# Nanobody substitutions at an interface with a DNA polymerase beta domain protein

The target was the DNA polymerase beta domain protein region from Methanomicrobiaceae.

Target sequence: MYQMCRINIEESEGSFESLKLEIKRLAGKIRLRWNVERIILYGSVARGDYNEASDVDLLVVADFKERFHKRPGEIMEMTELPVEAICYTKEEFGEMLKRQNSFVCTILDEGILI

Starting nanobody (both chains numbered sequentially): EVQLVESGGRLVRTGGSLRLSCAASGLTISDYYMSWFRQAPGKEREVVADISLGGSSKWHADFVKGRFTISRDNAKNTVYLQMNSLKPEDTAVYYCARHSPYRPSSPDHWGQGTQVTVSS

The predicted pose of the binder on its target:
Amino acid sequence: MYQMCRINIEESEGSFESLKLEIKRLAGKIRLRWNVERIILYGSVARGDYNEASDVDLLVVADFKERFHKRPGEIMEMTELPVEAICYTKEEFGEMLKRQNSFVCTILDEGILI
Amino acid sequence: EVQLVESGGRLVRTGGSLRLSCAASGLTISDYYMSWFRQAPGKEREVVADISLGGSSKWHADFVKGRFTISRDNAKNTVYLQMNSLKPEDTAVYYCARHSPYRPSSPDHWGQGTQVTVSS
């Protein structure tokens, strides 16, 4: 069960640096839980054009054992941030790359490795 | 128009084996996760197995682990469920389903189902 959380953007520079710190903290928790190949921040937060309704969009490539649609919930439970996570194993991610999936390719082009 | 059509369900004796097929038409399955579900009389529909779009990751529910194996042949646009060591409690209508790899919550397409009946 997910709870919708909103990004606090009332202060321009201070709130943005706080958001980056919280995202870095989340990435640390993810790395403690799974063997992570990569975490990519993408979407409006990565571009810097986000608002209070924006999600924190993450692509996580790791050694997940969970059923694929259960994985985002595991990450959402780690944080108060409004995370939208896409979670692939290394093998699944490789499948997407071999097929040159446009969504994954866009994330690789525009995302921030964290 | 998307159609998923299951086949292969029939009556078998306890200990027997079956292979179910799910053929897709009007859509491709190669970029999608696929699942098998089942629904026994008087019970809720439950997930049996999942498979990733290239087949590199497979998941099986504990109640079928070691007995059932999901597989796929993307060239034939088909998903399979190999069912071994069948038990009467495996009696159910079996459904295949397609899931977006980007939004994995609910399946976006379901088949009509195929009846599997396992006799004592």
């Amino acid at each position: 069960m997910y709870q919708m959380c909103r990004i606090n953007i009332e202060e321009s520079e201070g709130s943005f640096e706080s958001l980056k710190l919280e995202i870095k903290r989340l990435a640390g928790k993810i790395r403690l839980r799974w063997n992570v190949e990569r975490i990519i921040l993408y979407g409006s937060v990565a571009r810097g054009d986000y608002n209070e309704a924006s999600d924190v969009d993450l692509l996580v490539v790791a050694d997940f054992k969970e059923r694929f649609h259960k994985r985002p919930g595991e990450i959402m439970e780690m944080t108060e941030l409004p995370v939208e996570a896409i979670c692939y194993t290394k093998e699944e991610f490789g499948e997407m790359l071999k097929r040159q999936n446009s969504f994954v390719c866009t994330i690789l082009d525009e995302g921030i490795l964290i | 128009e998307v159609q998923l059509v299951e086949s292969g369900g029939r009556l078998v004796r306890t200990g027997g084996s079956l292979r179910l097929s799910c053929a897709a038409s009007g859509l491709t399955i190669s970029d999608y996760y696929m699942s098998w579900f089942r629904q026994a009389p008087g019970k809720e529909r439950e997930v049996v197995a999942d498979i990733s779009l290239g087949g590199s990751s497979k998941w099986h529910a504990d109640f079928v682990k070691g007995r059932f194996t999901i597989s796929r042949d993307n060239a034939k646009n088909t998903v399979y469920l190999q069912m071994n060591s069948l038990k009467p409690e495996d009696t159910a209508v079996y459904y295949c389903a397609r899931h977006s790899p980007y939004r994995p919550s609910s399946p976006d397409h379901w088949g009509q189902g195929t009846q599997v009946t396992v006799s004592s």

Every structure and every effect on binding described here was computed, and none was measured experimentally.

## CDR3 and the target's hydrophobic residues

The first design carried Y102E in CDR3, where the tyrosine had rested against target M96, N101 and F103 and hydrogen-bonded to N101. The substitution probably made no difference to predicted binding, and the starting nanobody remained the parent sequence. The glutamate lay against target I86 instead, while binder L53 lost its packing on target E95 and binder S57 its hydrogen bond to target E92. The tyrosine's contacts therefore appeared dispensable in this background.

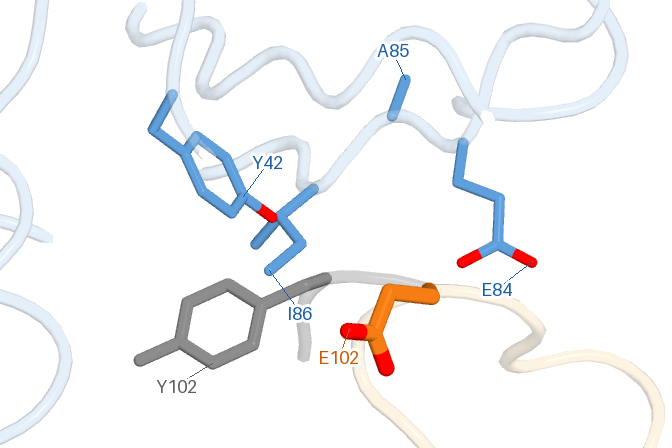
Y102E near target Y42, E84, A85 and I86, with the old binder laid onto the new pose (old side chain gray, new orange, target residues blue). Dashes in these pictures mark polar contacts in a single prediction; the text goes by what most predictions agree on, which may be fewer bonds.

P104I replaced a CDR3 proline that sat against target F68 and H69. If tested, this design would be expected to fall far behind the parent sequence, and it was discarded. No reliable complex could be modelled. Isoleucine is also hydrophobic, so the loss may have reflected a need for proline's compact ring or its restraint of the backbone.

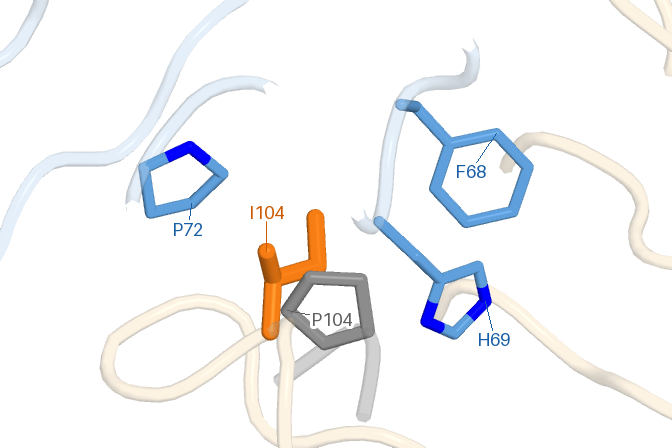
P104I beside target F68, H69 and P72.

S105G removed the side chain of the neighboring serine, which only grazed target H69. It was predicted to benefit binding and was carried forward. The glycine made equally little contact, and binder P104 lost its packing on target F68, so the contacts did not explain the gain. Glycine may have allowed a more favorable turn in the loop.

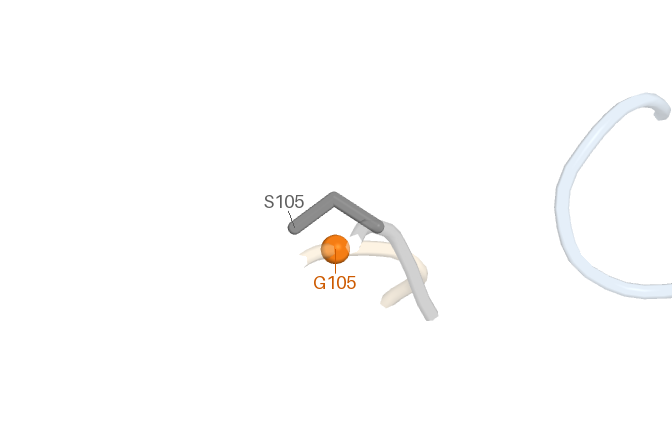
S105G, with no target residue close enough to be drawn.

## The surface from target E92 to F103

In CDR2, S57V replaced a serine that both touched and hydrogen-bonded to target E92. The models indicated that it probably improved binding, and it entered the parent sequence. Valine kept the packing without the hydrogen bond, suggesting that nonpolar contact with the glutamate's carbon chain was worth more here than a hydroxyl.

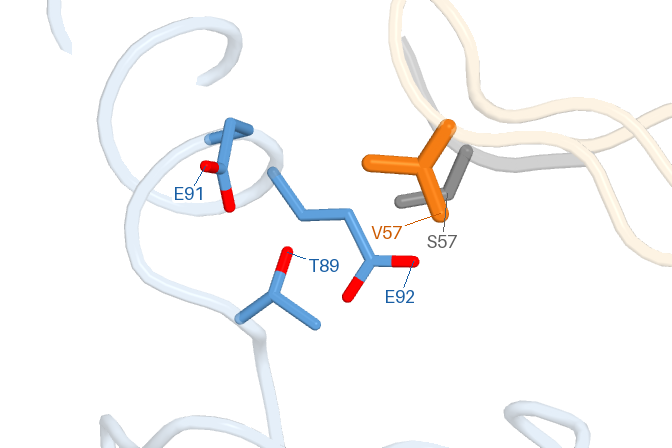
S57V beside target T89, E91 and E92.

Y102F removed the hydroxyl from the CDR3 tyrosine, which still lay against target M96, N101 and F103 and hydrogen-bonded to N101. In a test, it would be expected to come out level with the parent sequence, which was retained. Phenylalanine preserved the packing and gave up the hydrogen bond, implying that this bond contributed little.

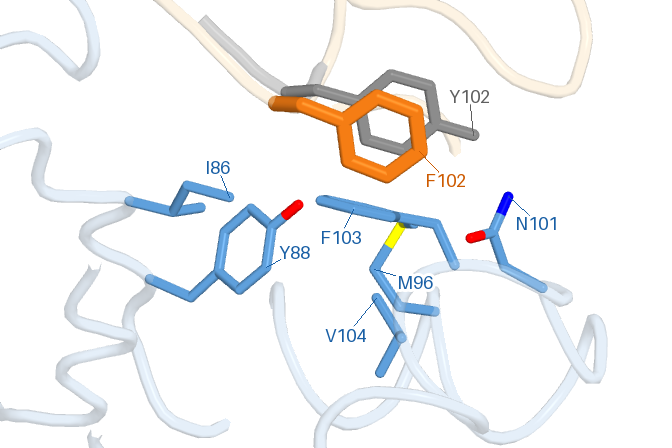
Y102F among target residues including Y88, M96, N101 and F103.

The next design combined S30G and Y33F in CDR1 with S100W in CDR3. Binder S30 had made a backbone hydrogen bond to target R99, Y33 had contacted target F68 and E92 with a hydrogen bond to the latter, and S100 had scarcely reached target F68. The combination was predicted to be beneficial for binding and became the parent sequence.

F33 packed against target F68, Y88 and E92, whereas G30 only brushed target R99 and W100 found no consistent partner. Binder P104 gained contact with target F68 and I86, binder L53 exchanged its contacts with target R99 for a backbone hydrogen bond to E95, and binder Y102 lost its bond to target N101. Better hydrophobic packing may have outweighed the lost hydrogen bonds, although no single substitution could be credited.

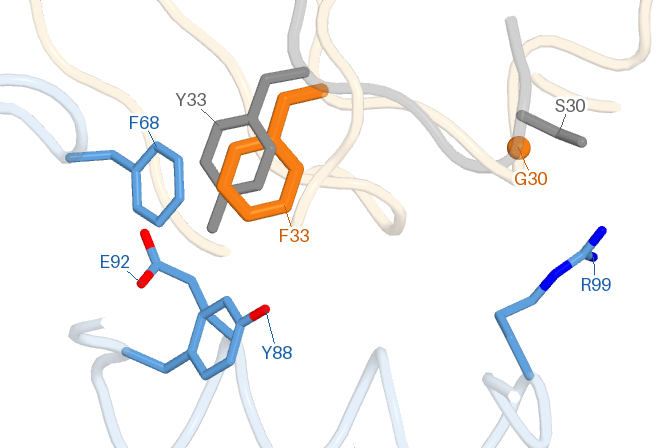
Y33F and S30G with target F68, Y88, E92 and R99.

## Aromatic contacts and the target's arginines

F33T, W59Y and Y102W changed an aromatic residue in each CDR. F33 had touched target F68, Y88 and E92, W59 had lain along target R67, and Y102 now rested on target F103. Together they probably impaired binding severely, according to the prediction, and were dropped. The binder could not be placed with confidence. Smaller side chains at 33 and 59 might have left gaps, or the larger ring at 102 might have fitted poorly.

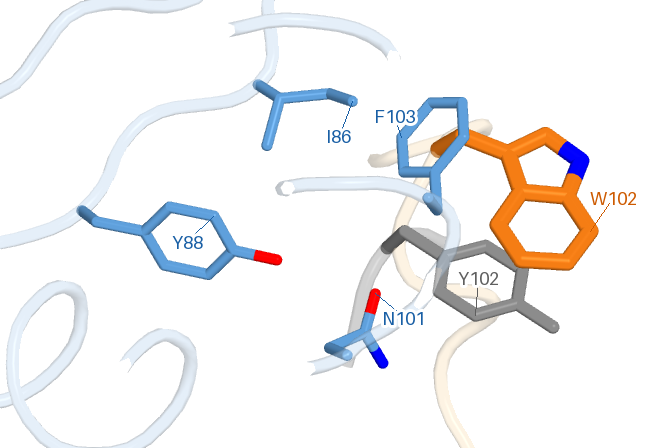
Y102W near target I86, Y88, N101 and F103.

D31L, S56M and Y102V also spanned the CDRs. D31 had formed a salt bridge with target R99, S56 had hydrogen-bonded to target E95, and Y102 had contacted target F103. If tested, the design would be expected to trail the parent sequence by a wide margin, and it was not kept. Its pose was too uncertain to interpret. Leucine cannot form a salt bridge, which offered one possible cause among several.

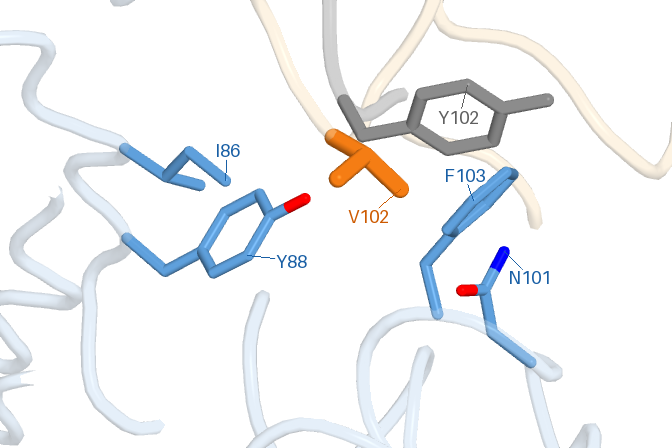
Y102V near target I86, Y88, N101 and F103.

S35E in CDR1 and D50S in CDR2 were combined with P101N in CDR3. Target R67 had been at the limit of contact for S35 and had formed a salt bridge with D50, while P101 had touched target M96 and made a backbone hydrogen bond to target Y88. The set was predicted to be strongly detrimental to binding and was rejected.

E35 took over the salt bridge, and S50 still touched the arginine. Binder N101, however, only skimmed target I86, Y88 and M96, and binder P104 lost its packing on target F68, H69 and I86. The relocated charge apparently could not compensate for a loosened CDR3.

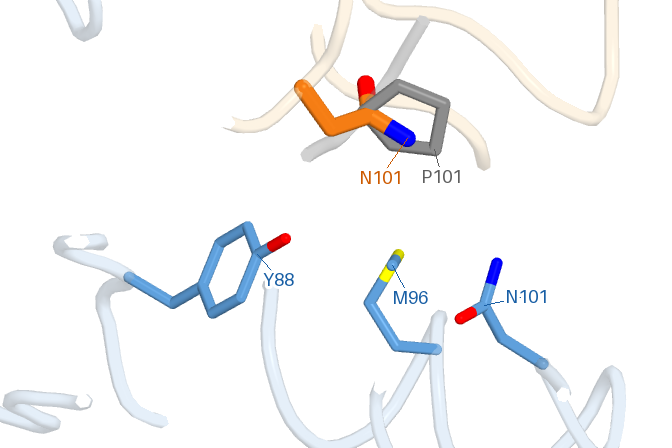
Binder substitution P101N beside target Y88, M96 and N101.

## CDR3 around target H69, I86 and F103

Y102F was then made in the current parent sequence, where the tyrosine packed only against target F103. Here it probably weakened predicted binding, and tyrosine was retained. Phenylalanine reached target M96, N101 and F103, but binder P104 lost contact with target H69 and I86. A previously neutral substitution may thus have become costly by disturbing packing farther along the loop.

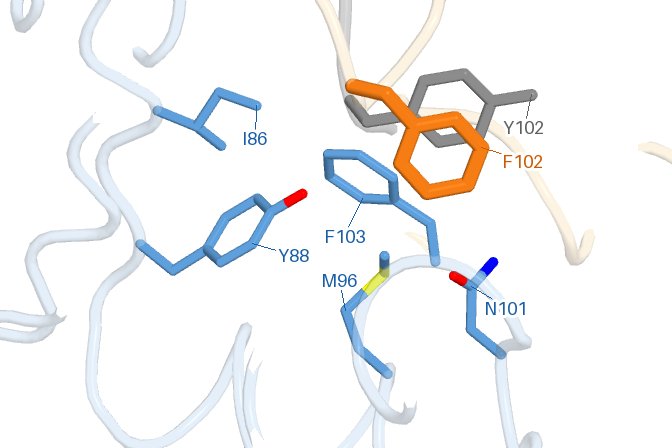
Y102F with target I86, Y88, M96, N101 and F103.

P104L replaced the proline, by now nestled among target F68, H69, P72 and I86. A test would be expected to place it far behind the parent sequence, so it was set aside. Leucine made no stable target contact, although binder H99 gained packing on target F68. As with isoleucine, hydrophobicity seemed a poor replacement for proline's geometry.

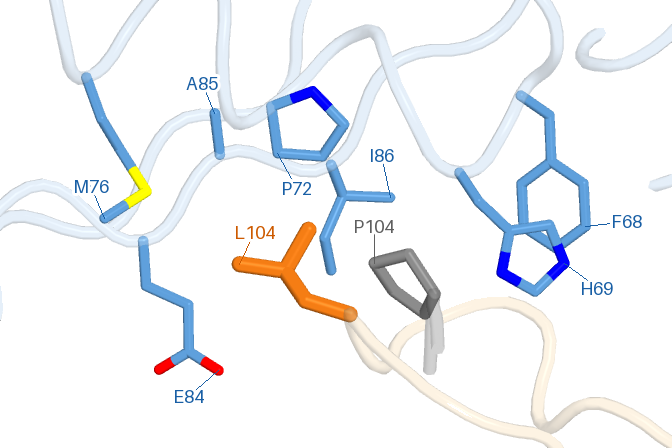
P104L among target residues including F68, H69, P72 and I86.

G55H in CDR2 accompanied P101L and Y102V. G55 had made a backbone hydrogen bond to target E95, P101 had engaged target Y88 and M96, and Y102 had leaned on target F103. The design was predicted to be highly unfavorable for binding and was not adopted. No dependable pose emerged. Replacing a glycine and a proline could have reshaped both loops, but the individual effects remained unresolved.

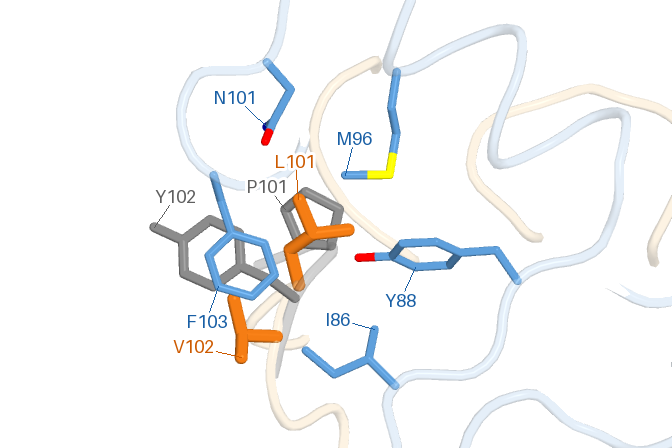
P101L and Y102V with target I86, Y88, M96, N101 and F103.

P104D placed a carboxylate where the proline had met target F68, H69, P72 and I86. It probably caused a large loss in modelled binding, and the proline stayed. Aspartate touched only target P72, while binder H99 again picked up target F68. Charge likely suited this largely nonpolar patch poorly, but the similar results with isoleucine and leucine pointed to loss of proline as the shared cause.

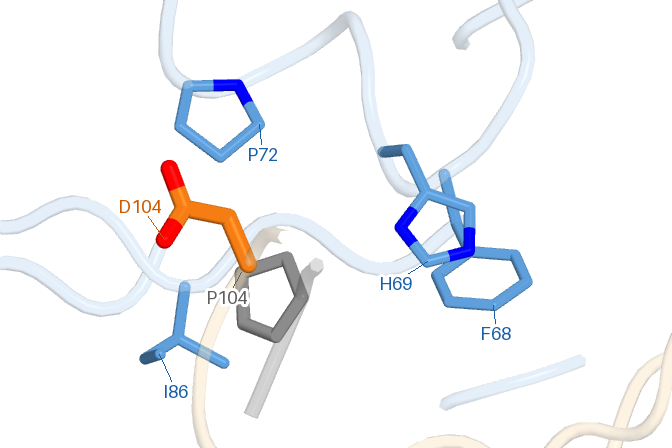
P104D beside target F68, H69, P72 and I86.

## CDR2 and target E95

S56A shortened a serine that had hydrogen-bonded to target E95 through both backbone and side chain. If tested, it would be expected to match the parent sequence, which was left unchanged. Alanine kept the backbone bond and packed against the glutamate, so the hydroxyl appeared unnecessary.

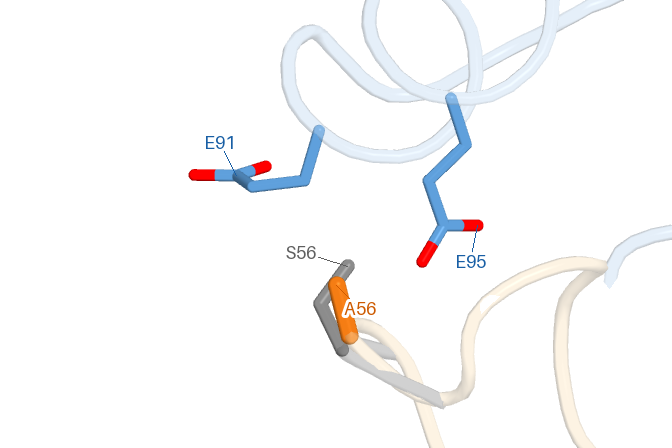
S56A beside target E91 and E95.

G30D and S35T in CDR1 were joined with L53I. G30 and S35 had lightly touched target R99 and R67, respectively, while L53 had rested on target M96 and made a backbone hydrogen bond to target E95. The combination was predicted to be detrimental to binding and was discarded. Yet D30 formed a salt bridge with target R99, I53 kept the backbone bond and contacted target E95, M96 and R99, and T35 grazed target R67 and H69. These richer contacts did not explain the decline.

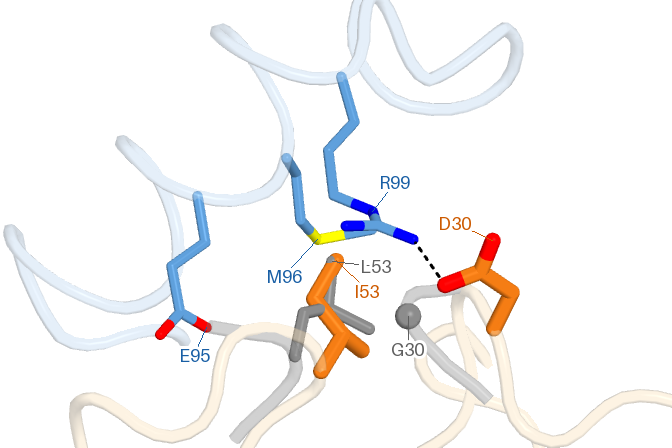
L53I and G30D with target E95, M96 and R99.

S52K was combined with H99L and Y102R in CDR3. S52 had hydrogen-bonded to target E95, binder H99 had packed against and hydrogen-bonded to target H69, and Y102 had touched target F103. These substitutions probably reduced predicted binding greatly, and none was retained. The complex could not be modelled reliably. Long cationic side chains may have been hard to accommodate, and leucine could not reproduce histidine's side-chain hydrogen bond.

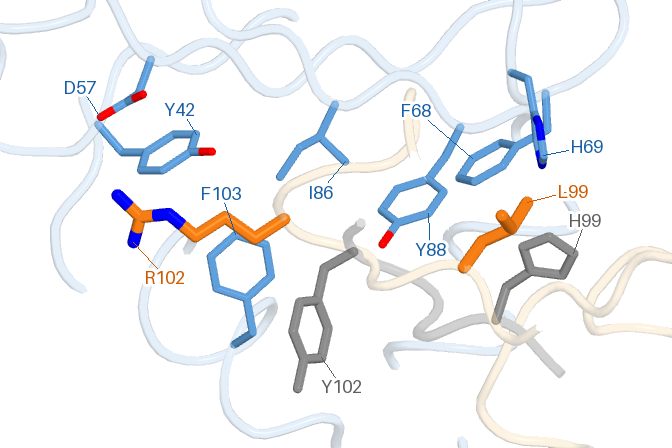
Y102R and H99L among target residues including F68, H69, Y88 and F103.

G54N and V57N were made alongside P104A. G54 had formed a backbone hydrogen bond to target E95, V57 had lain against target E92, and P104 had contacted target F68, H69, P72 and I86. In a test, the design would be expected to fall far short of the parent sequence, and it was rejected. Its placement on the target was uncertain. The result agreed with the other replacements of P104, although either asparagine could have contributed.

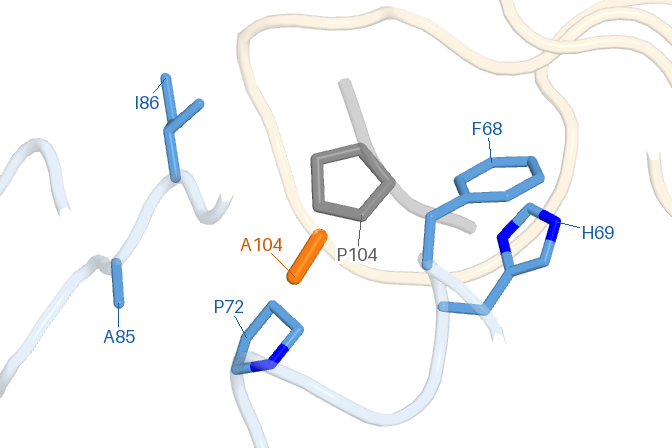
P104A near target F68, H69, P72, A85 and I86.

## The interface as a whole

The best design carried S30G, Y33F, S57V, S100W and S105G. It was predicted to bind far better than the starting nanobody, and its interface was modelled with moderate confidence.

Final sequence: EVQLVESGGRLVRTGGSLRLSCAASGLTIGDYFMSWFRQAPGKEREVVADISLGGSVKWHADFVKGRFTISRDNAKNTVYLQMNSLKPEDTAVYYCARHWPYRPGSPDHWGQGTQVTVSS

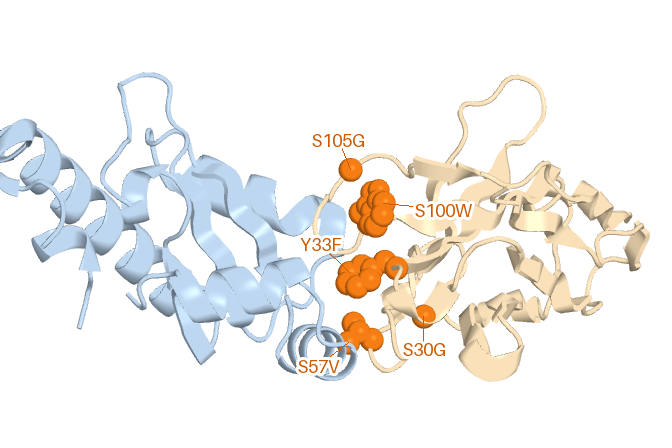
The final complex, with the target pale blue, the binder pale orange and side chains that differ from the start as orange spheres.

The predictions most clearly favored proline at binder position 104, against target F68, H69, P72 and I86. They also favored glycine at 105, which in the final model made a backbone hydrogen bond to target H69. Binder H99 engaged that same histidine, and binder P101 met target Y88 and M96. Position 102 was tolerant at first, but tyrosine was preferred to phenylalanine in the final background.

In CDR2, the favored arrangement surrounded target E95 with hydrogen bonds from S52 and the backbone of residues 53 to 56. Serine or alanine served at 56, and valine was preferred to serine at 57, against target E92. Binder D31 and D50 paired with target R99 and R67, respectively, binder V47 and W59 flanked the latter arginine, and binder F33 met target F68, Y88 and E92, although none of these binder residues was varied alone.

The predictions argued against replacing P104, whether with a larger hydrophobic residue or an acidic one, and against changing several established contacts at once. They favored preserving the fit of CDR3 and the existing charge pairs over combinations that introduced new salt bridges.